# Reshaping a minibinder against a Sel1 repeat protein

The binder covered a mostly helical surface of a Sel1 repeat protein from Rubripirellula, where histidines, aromatic rings and arginines lay beside a short, acidic loop.

Target sequence: MPAIDSFAANSLAFLGSDWIEATTTAAMPGLGAGPRNADLADRLAVATKNAARGGVDLPWPGLTDHARQSCFAAFWLLAGDLDRSHSISQDDGSPDGSFWHGIMHRREGDYGNAKYWFRRAGEHPAFAEIEKRSDGIYGGYSSFADACQLAVQAGNRDADQLMNVQWIEWQVMFIQCSDSHAG

Starting binder, 64 residues: MTRKSYAKEIMFPMENGKSEEDAKDVMSIMLFGFKKFGVPYDAEELAKKTNKEVAQELYNALTA

Modelled complex:
């Protein structure tokens, strides 16, 4: 069960208690696709359906539509539904969209695609922030993707340090995409 | 991801990648697709082809 790190706690408070609880009770994402988090997936299915139907009962009303969609992509990654996350990020040409797109492909084991989409994120401020928050264990998207690949090939259980960096990455990116000022 | 969905996914990096690093990533993407969907391939024969030719071969196999 991932705890929200102290650096992220204030920035994520806007989610409200229900989404925070869903986040903190979710199983920590592995380096692969799973695990699946059914309660979070159920919440997302309702929220994304409402968004598609003209915006009734939208979560996080202070966000632009673009930022909210980016948050949905992030939560689908946490829920373990890579395909639903991908359907959002593949249509988002912004640096945030490219970053989530890269994460999705890294988790499905398509490491070349991951590196391509991280490179399209450009000089995203998240890269330096993830490096800082991980105490340099994250050295950049390419070396981190390589490390994930090696760990997966060697058997996922030796990857606890990389999973912790993945959680830092998710929190940093969530802050970035939700603080993104579309207008 | 389905075979048809992945076939569409590979075309964007293939058509829009411009750097030498993009070209390497495109080849890696295509090899992942061959392996994931059980499409037979011969690495020596693929090495003789352009990225565009390999991408078209994979696309055709995935959408057949």
């Amino acid at each position: 069960m991932p705890a929200i790190d102290s650096f992220a706690a204030n920035s994520l408070a806007f989610l409200g208690s229900d989404w925070i609880e869903a986040t903190t009770t979710a199983a920590m994402p592995g380096l692969g696709a799973g695990p699946r988090n059914a309660d979070l997936a159920d919440r997302l299915a309702v929220a994304t359906k409402n968004a598609a139907r003209g915006g009734v009962d939208l979560p996080w009303p202070g966000l632009t539509d673009h930022a909210r969609q980016s948050c949905f992509a992030a939560f689908w990654l946490l829920a373990g539904d890579l395909d639903r996350s991908h359907s959002i990020s593949q249509d988002d040409g912004s640096p945030d969209g490219s970053f989530w797109h890269g994460i999705m492909h890294r988790r499905e084991g398509d490491y070349g695609n991951a590196k391509y989409w991280f490179r399209r994120a450009g000089e995203h401020p998240a890269f330096a922030e993830i490096e800082k928050r991980s105490d340099g264990i994250y050295g950049g998207y390419s070396s981190f993707a390589d490390a994930c690949q090696l760990a997966v090939q060697a058997g996922n259980r030796d990857a606890d340090q990389l999973m912790n960096v993945q959680w830092i990455e998710w929190q940093v990116m969530f802050i970035q995409c939700s603080d993104s000022h579309a207008g | 991801m389905t075979r048809k969905s992945y076939a569409k996914e590979i075309m964007f990096p293939m058509e829009n990648g411009k750097s030498e690093e993009d070209a390497k990533d495109v080849m890696s993407i295509m090899l992942f697709g061959f392996k994931k969907f059980g499409v037979p391939y011969d690495a020596e024969e693929l090495a003789k082809k352009t990225n565009k030719e390999v991408a078209q071969e994979l696309y055709n196999a995935l959408t057949a």

Binder helix 1 faced the target's His86, His101, His105, Tyr116 and Trp117, while helix 2 ran from Arg119 to the Gly109–Asp110 loop. All structures and shifts in binding described here were computed, not measured. Each round made one change to the template, the best design up to that point.

## Round 1: Y6K

Predicted engagement of the target by the Y6K variant waned. Binder Tyr6 had hydrogen-bonded to the target's Asp110. Lysine might have offered a salt bridge, but the complex could no longer be modelled reliably, and tyrosine stayed.

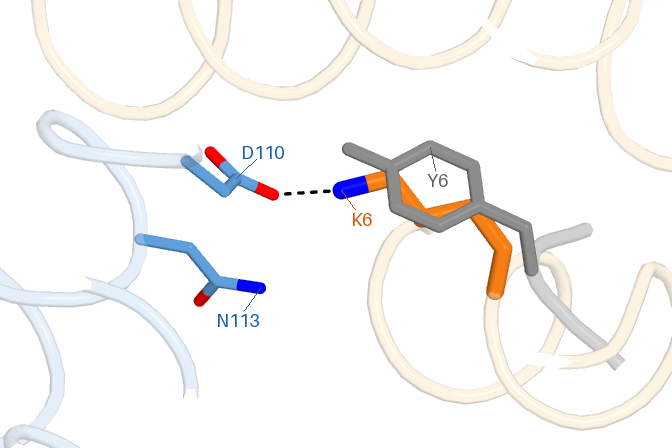
Y6K near the target's Asp110 and Asn113, with the old side chain gray, the new one orange and target residues blue. Throughout, dashed lines are the polar contacts of just the one model drawn; the description keeps to bonds found in a majority of the models.

## Round 2: P13I

It seemed that P13I left predicted affinity much higher. Both side chains lay against the target's Tyr116, but binder Glu9 now added a hydrogen bond to Asn113 and contact with Trp117. Proline lacks the backbone NH a helix needs, so replacing it probably let helix 1 seat better. Ile13 entered the template.

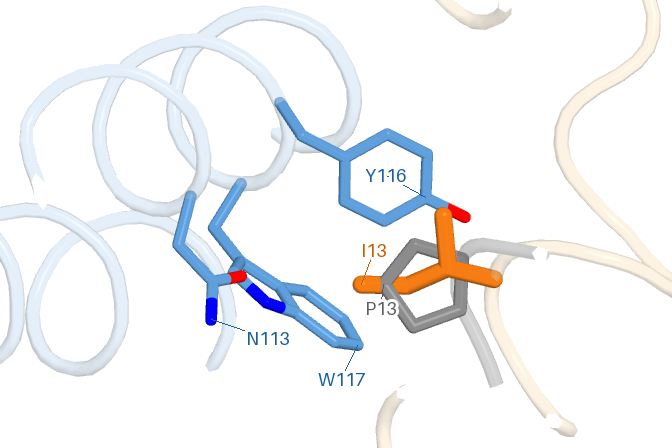
P13I with the target's Asn113, Tyr116 and Trp117.

## Round 3: N16E

Modelled affinity following N16E fell below the template's. Like asparagine, the glutamate only grazed the target's Tyr116 and Arg120, forming no salt bridge. Binder Glu9 gained a hydrogen bond to Trp117, so the contacts did not account for the decline. Asn16 remained.

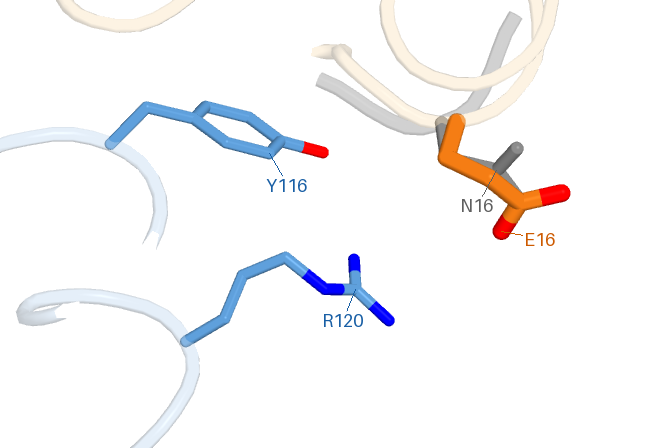
N16E beside the target's Tyr116 and Arg120.

## Round 4: S5E

Computed engagement of the target intensified with S5E, and the change was kept. Serine had brushed the target's His86 and Gln90; glutamate brushed only Gln90. With no firm new contact, the gain may have come from the charge or from glutamate's greater helix propensity.

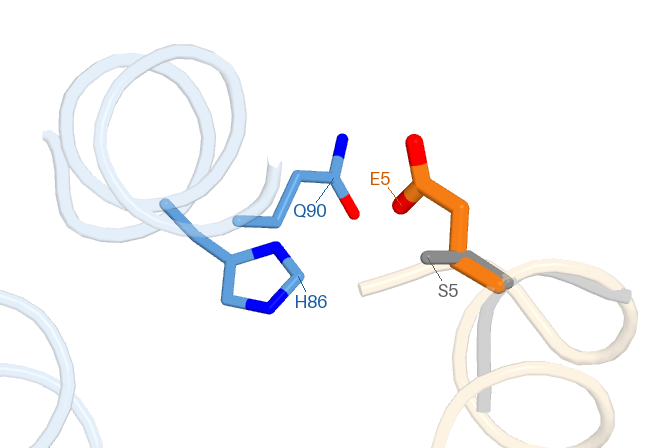
S5E near the target's His86 and Gln90.

## Round 5: T50S

T50S appeared to leave predicted affinity about where it was. Neither residue at this binder loop position made lasting contact with the target, so losing a methyl group plausibly mattered little. The template kept Thr50.

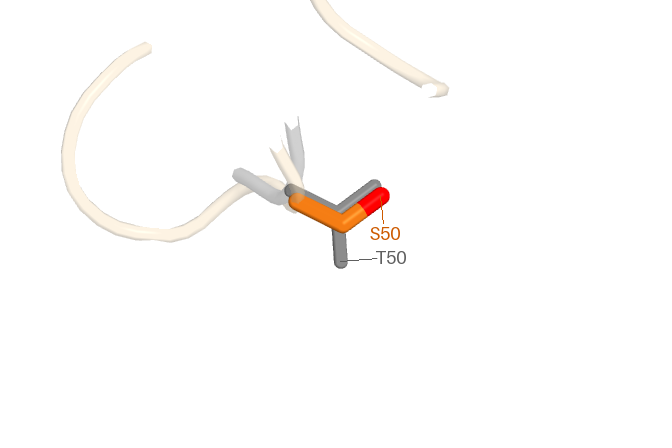
T50S, with no target residue close enough to be drawn.

## Round 6: E9Y

Against the template, modelled affinity dropped sharply following E9Y. Binder Glu9 had hydrogen-bonded to the target's His86, His101, His105 and Asn113 while resting against Trp117. Tyrosine bonded to Asn113 and Trp117 but abandoned the histidines, presumably because a bulky phenol could not stand in for a carboxylate. Binder Met1 also lost Asp83 and His105, and Tyr6 its bond to Asp110. A new salt bridge from binder Asp22 to Arg120 did not compensate, and Glu9 stayed.

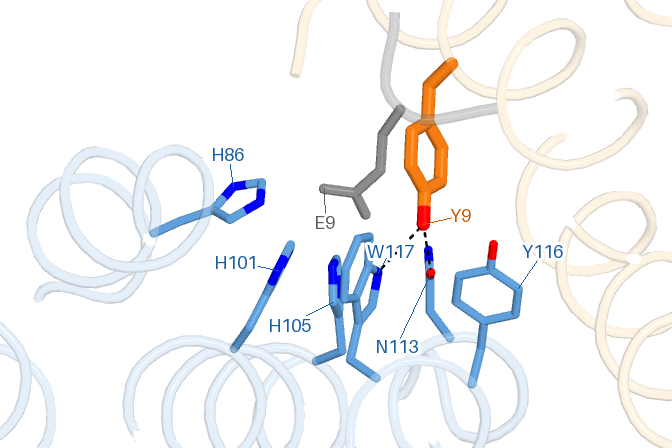
E9Y among the target's His86, His101, His105, Asn113, Tyr116 and Trp117.

## Round 7: E9D

Predicted engagement fell away steeply in the E9D variant, which was discarded. No trustworthy binding pose emerged. Aspartate kept the charge but was a methylene shorter, suggesting that the target's histidines and Asn113 required glutamate's reach as well.

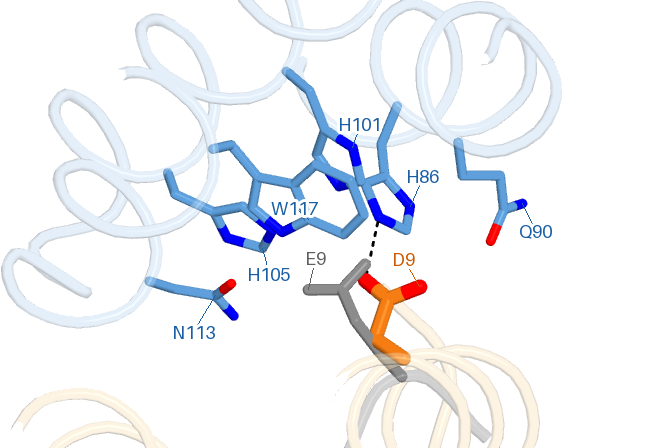
E9D with the target's His86, Gln90, His101, His105, Asn113 and Trp117.

## Round 8: V26L

It seemed that V26L raised predicted affinity, and Leu26 joined the template. Neither side chain touched the target consistently. Leucine suits a helix better than β-branched valine and may have steadied helix 2, though the contacts offered no explanation.

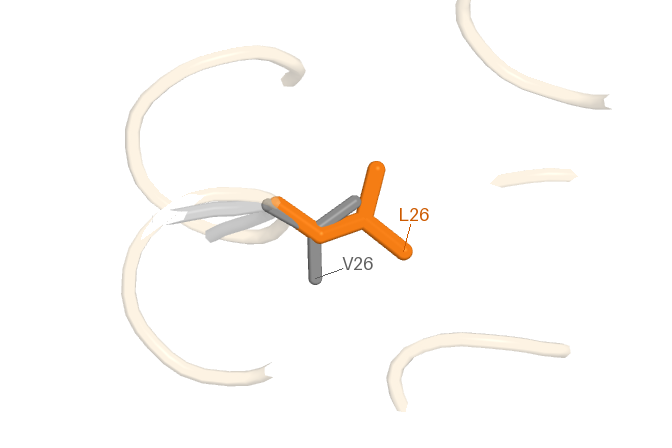
V26L, with no target residue within drawing distance.

## Round 9: Y6F

Computed affinity following Y6F decreased greatly relative to the template, and the binder's placement became uncertain. Phenylalanine lacked only the hydroxyl available to bond with the target's Asp110. Taken with Y6K, this suggested that the site needed a donor held in position by a ring. Tyr6 was retained.

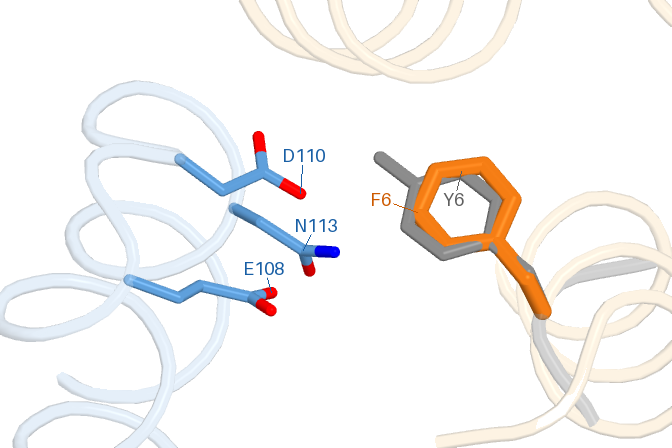
The Y6F variant laid onto the earlier design's pose, near the target's Glu108, Asp110 and Asn113.

## Round 10: F32M

Modelled engagement by the F32M variant weakened markedly. Binder Phe32 had lain across the target's Glu108, Gly109 and Asp110, whereas methionine touched only Asp110. Glycine leaves the backbone exposed, and a flat ring probably covered it better than a flexible chain could. Phe32 stayed.

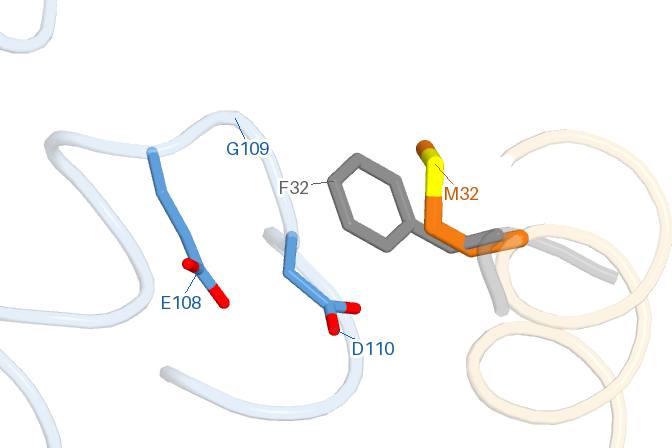
F32M against the target's Glu108, Gly109 and Asp110.

## Round 11: E9K

E9K apparently left predicted affinity lower and was dropped. Lysine kept none of glutamate's contacts with the target's histidines, Asn113 or Trp117, as might be expected when a donor replaces an acceptor. Binder Met1 lost Asp83 and His105, and Phe12 lost Arg120, which formed a salt bridge with binder Asp22. Why charge reversal cost less than E9D or E9Y was unclear.

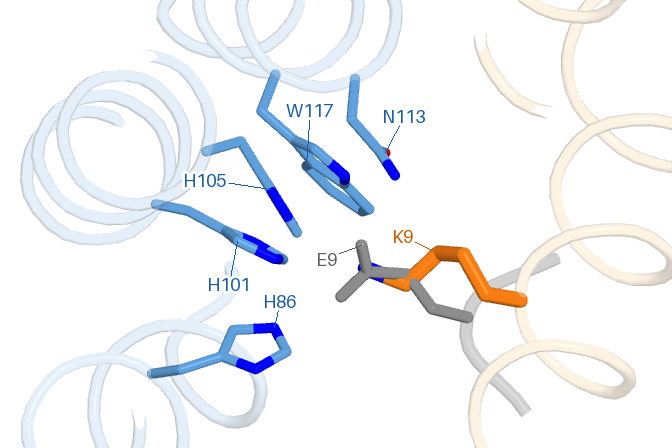
E9K with the target's His86, His101, His105, Asn113 and Trp117.

## Round 12: F12N

Following F12N, computed affinity declined from the template's level. Binder Phe12 had nestled against the target's Trp117 and Arg120; the small, polar asparagine merely skimmed Trp117, probably leaving that patch poorly covered. Binder Met1 lost His105, while Asp22 again paired with Arg120. Phenylalanine was kept.

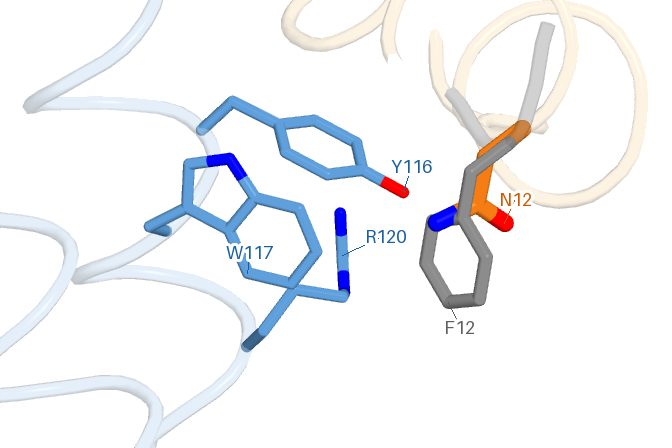
F12N beside the target's Tyr116, Trp117 and Arg120.

## Round 13: D22E

Predicted engagement by the D22E variant diminished greatly. Binder Asp22 had combined a salt bridge to the target's Arg119 with packing against Tyr116. Glutamate kept the bridge but leaned on Arg119 instead of Tyr116. Binder Glu21 also paired with Arg119, and Asp25 lost Gly112. The extra length seemed to disturb the fit of helix 2, and Asp22 remained.

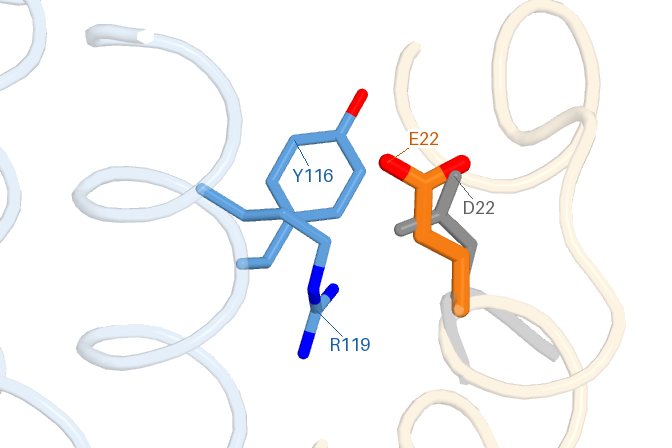
D22E with the target's Tyr116 and Arg119.

## Round 14: E5Q

It seemed that E5Q lowered predicted affinity. In this template, binder Glu5 hydrogen-bonded to the target's Gln90, while glutamine made that link through the backbone. Since the side chains are similar in size, the lost charge was the likelier cause. Glu5 stayed.

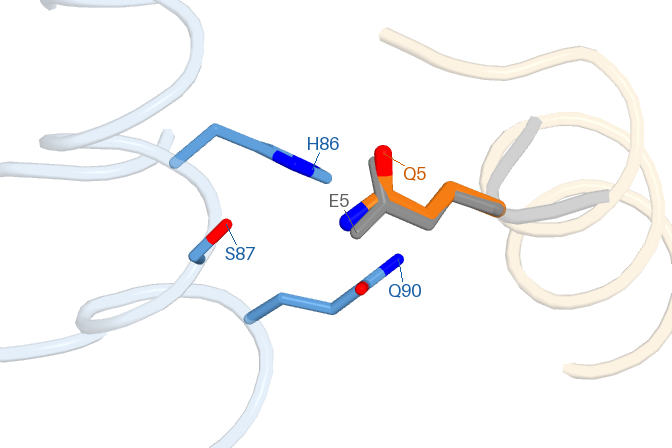
E5Q near the target's His86, Ser87 and Gln90.

## Round 15: I29A

Modelled affinity following I29A rose above the template's, and the change was adopted. Isoleucine had touched the target's Gly112 and Asn113, alanine only Asn113. However, binder Tyr6 now also pressed against Asp110, and Asp25 against Lys115. Removing bulk may have let the helices settle closer to the target.

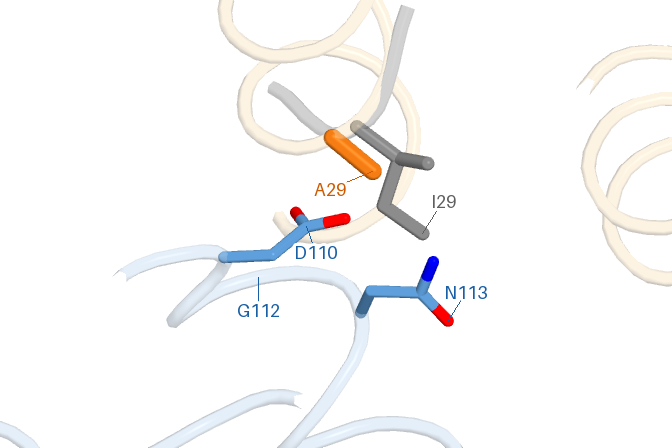
I29A facing the target's Asp110, Gly112 and Asn113.

## Round 16: F32A

Computed engagement waned in the F32A variant, so Phe32 was kept. Like methionine, alanine retained the target's Asp110 but lost Glu108 and Gly109, again pointing to the value of the broad ring. The penalty was milder than for F32M, though the templates differed.

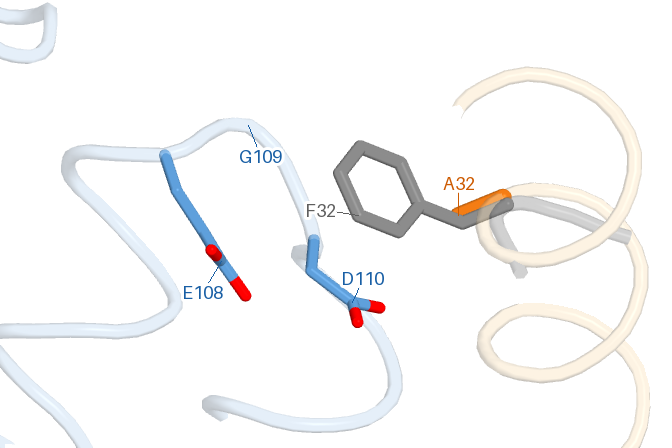
F32A with the target's Glu108, Gly109 and Asp110.

## Round 17: E5D

E5D appeared to leave predicted affinity essentially unchanged, and the template kept Glu5. Either acid only grazed the target's Gln90 here. Together with serine and glutamine, this suggested that negative charge mattered more at this position than length or helix propensity.

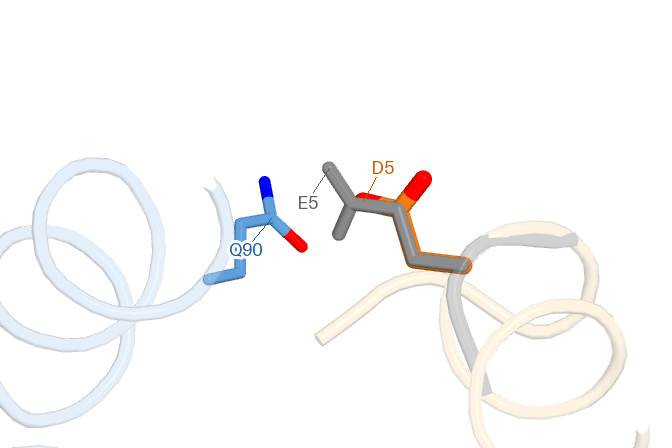
E5D beside the target's Gln90.

## What this target wants from a binder

The best design carried S5E, P13I, V26L and I29A. It was predicted to bind far better than the start, with a confidently modelled interface.

Final binder: MTRKEYAKEIMFIMENGKSEEDAKDLMSAMLFGFKKFGVPYDAEELAKKTNKEVAQELYNALTA

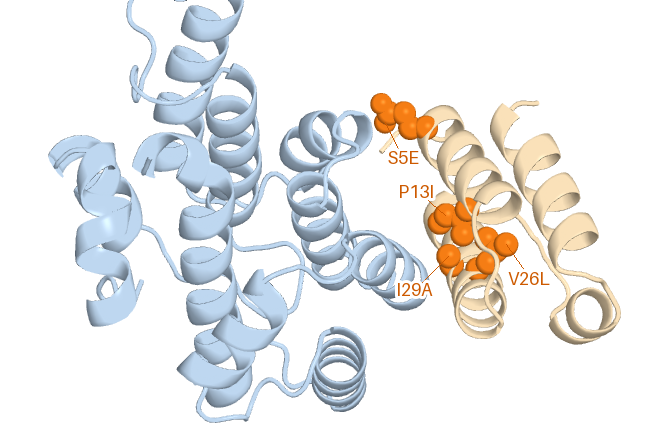
The final complex, with the target pale blue, the binder pale orange and side chains that differ from the start as orange spheres.

On binder helix 1, the predictions favored glutamate at position 9 for the target's histidines and Asn113, tyrosine at 6 for Asp110, and phenylalanine at 12 for Trp117 and Arg120. They also preferred isoleucine to proline at 13, against Tyr116, and either acid at 5.

On helix 2, they favored the short aspartate at 22 for Tyr116 and Arg119, a small residue at 29 opposite Asn113, phenylalanine at 32 across the Gly109 loop, and leucine at 26, outside the direct interface. Binder Met1, Asp25 and Lys36 held contacts with the target's Asp83, Arg119 and Glu108, respectively, but were never varied.

The predictions argued against removing the rings at 12 and 32, placing glutamate at 16, or assuming that similar residues were interchangeable: shortening Glu9, lengthening Asp22 and deleting the Tyr6 hydroxyl each carried a large computed cost.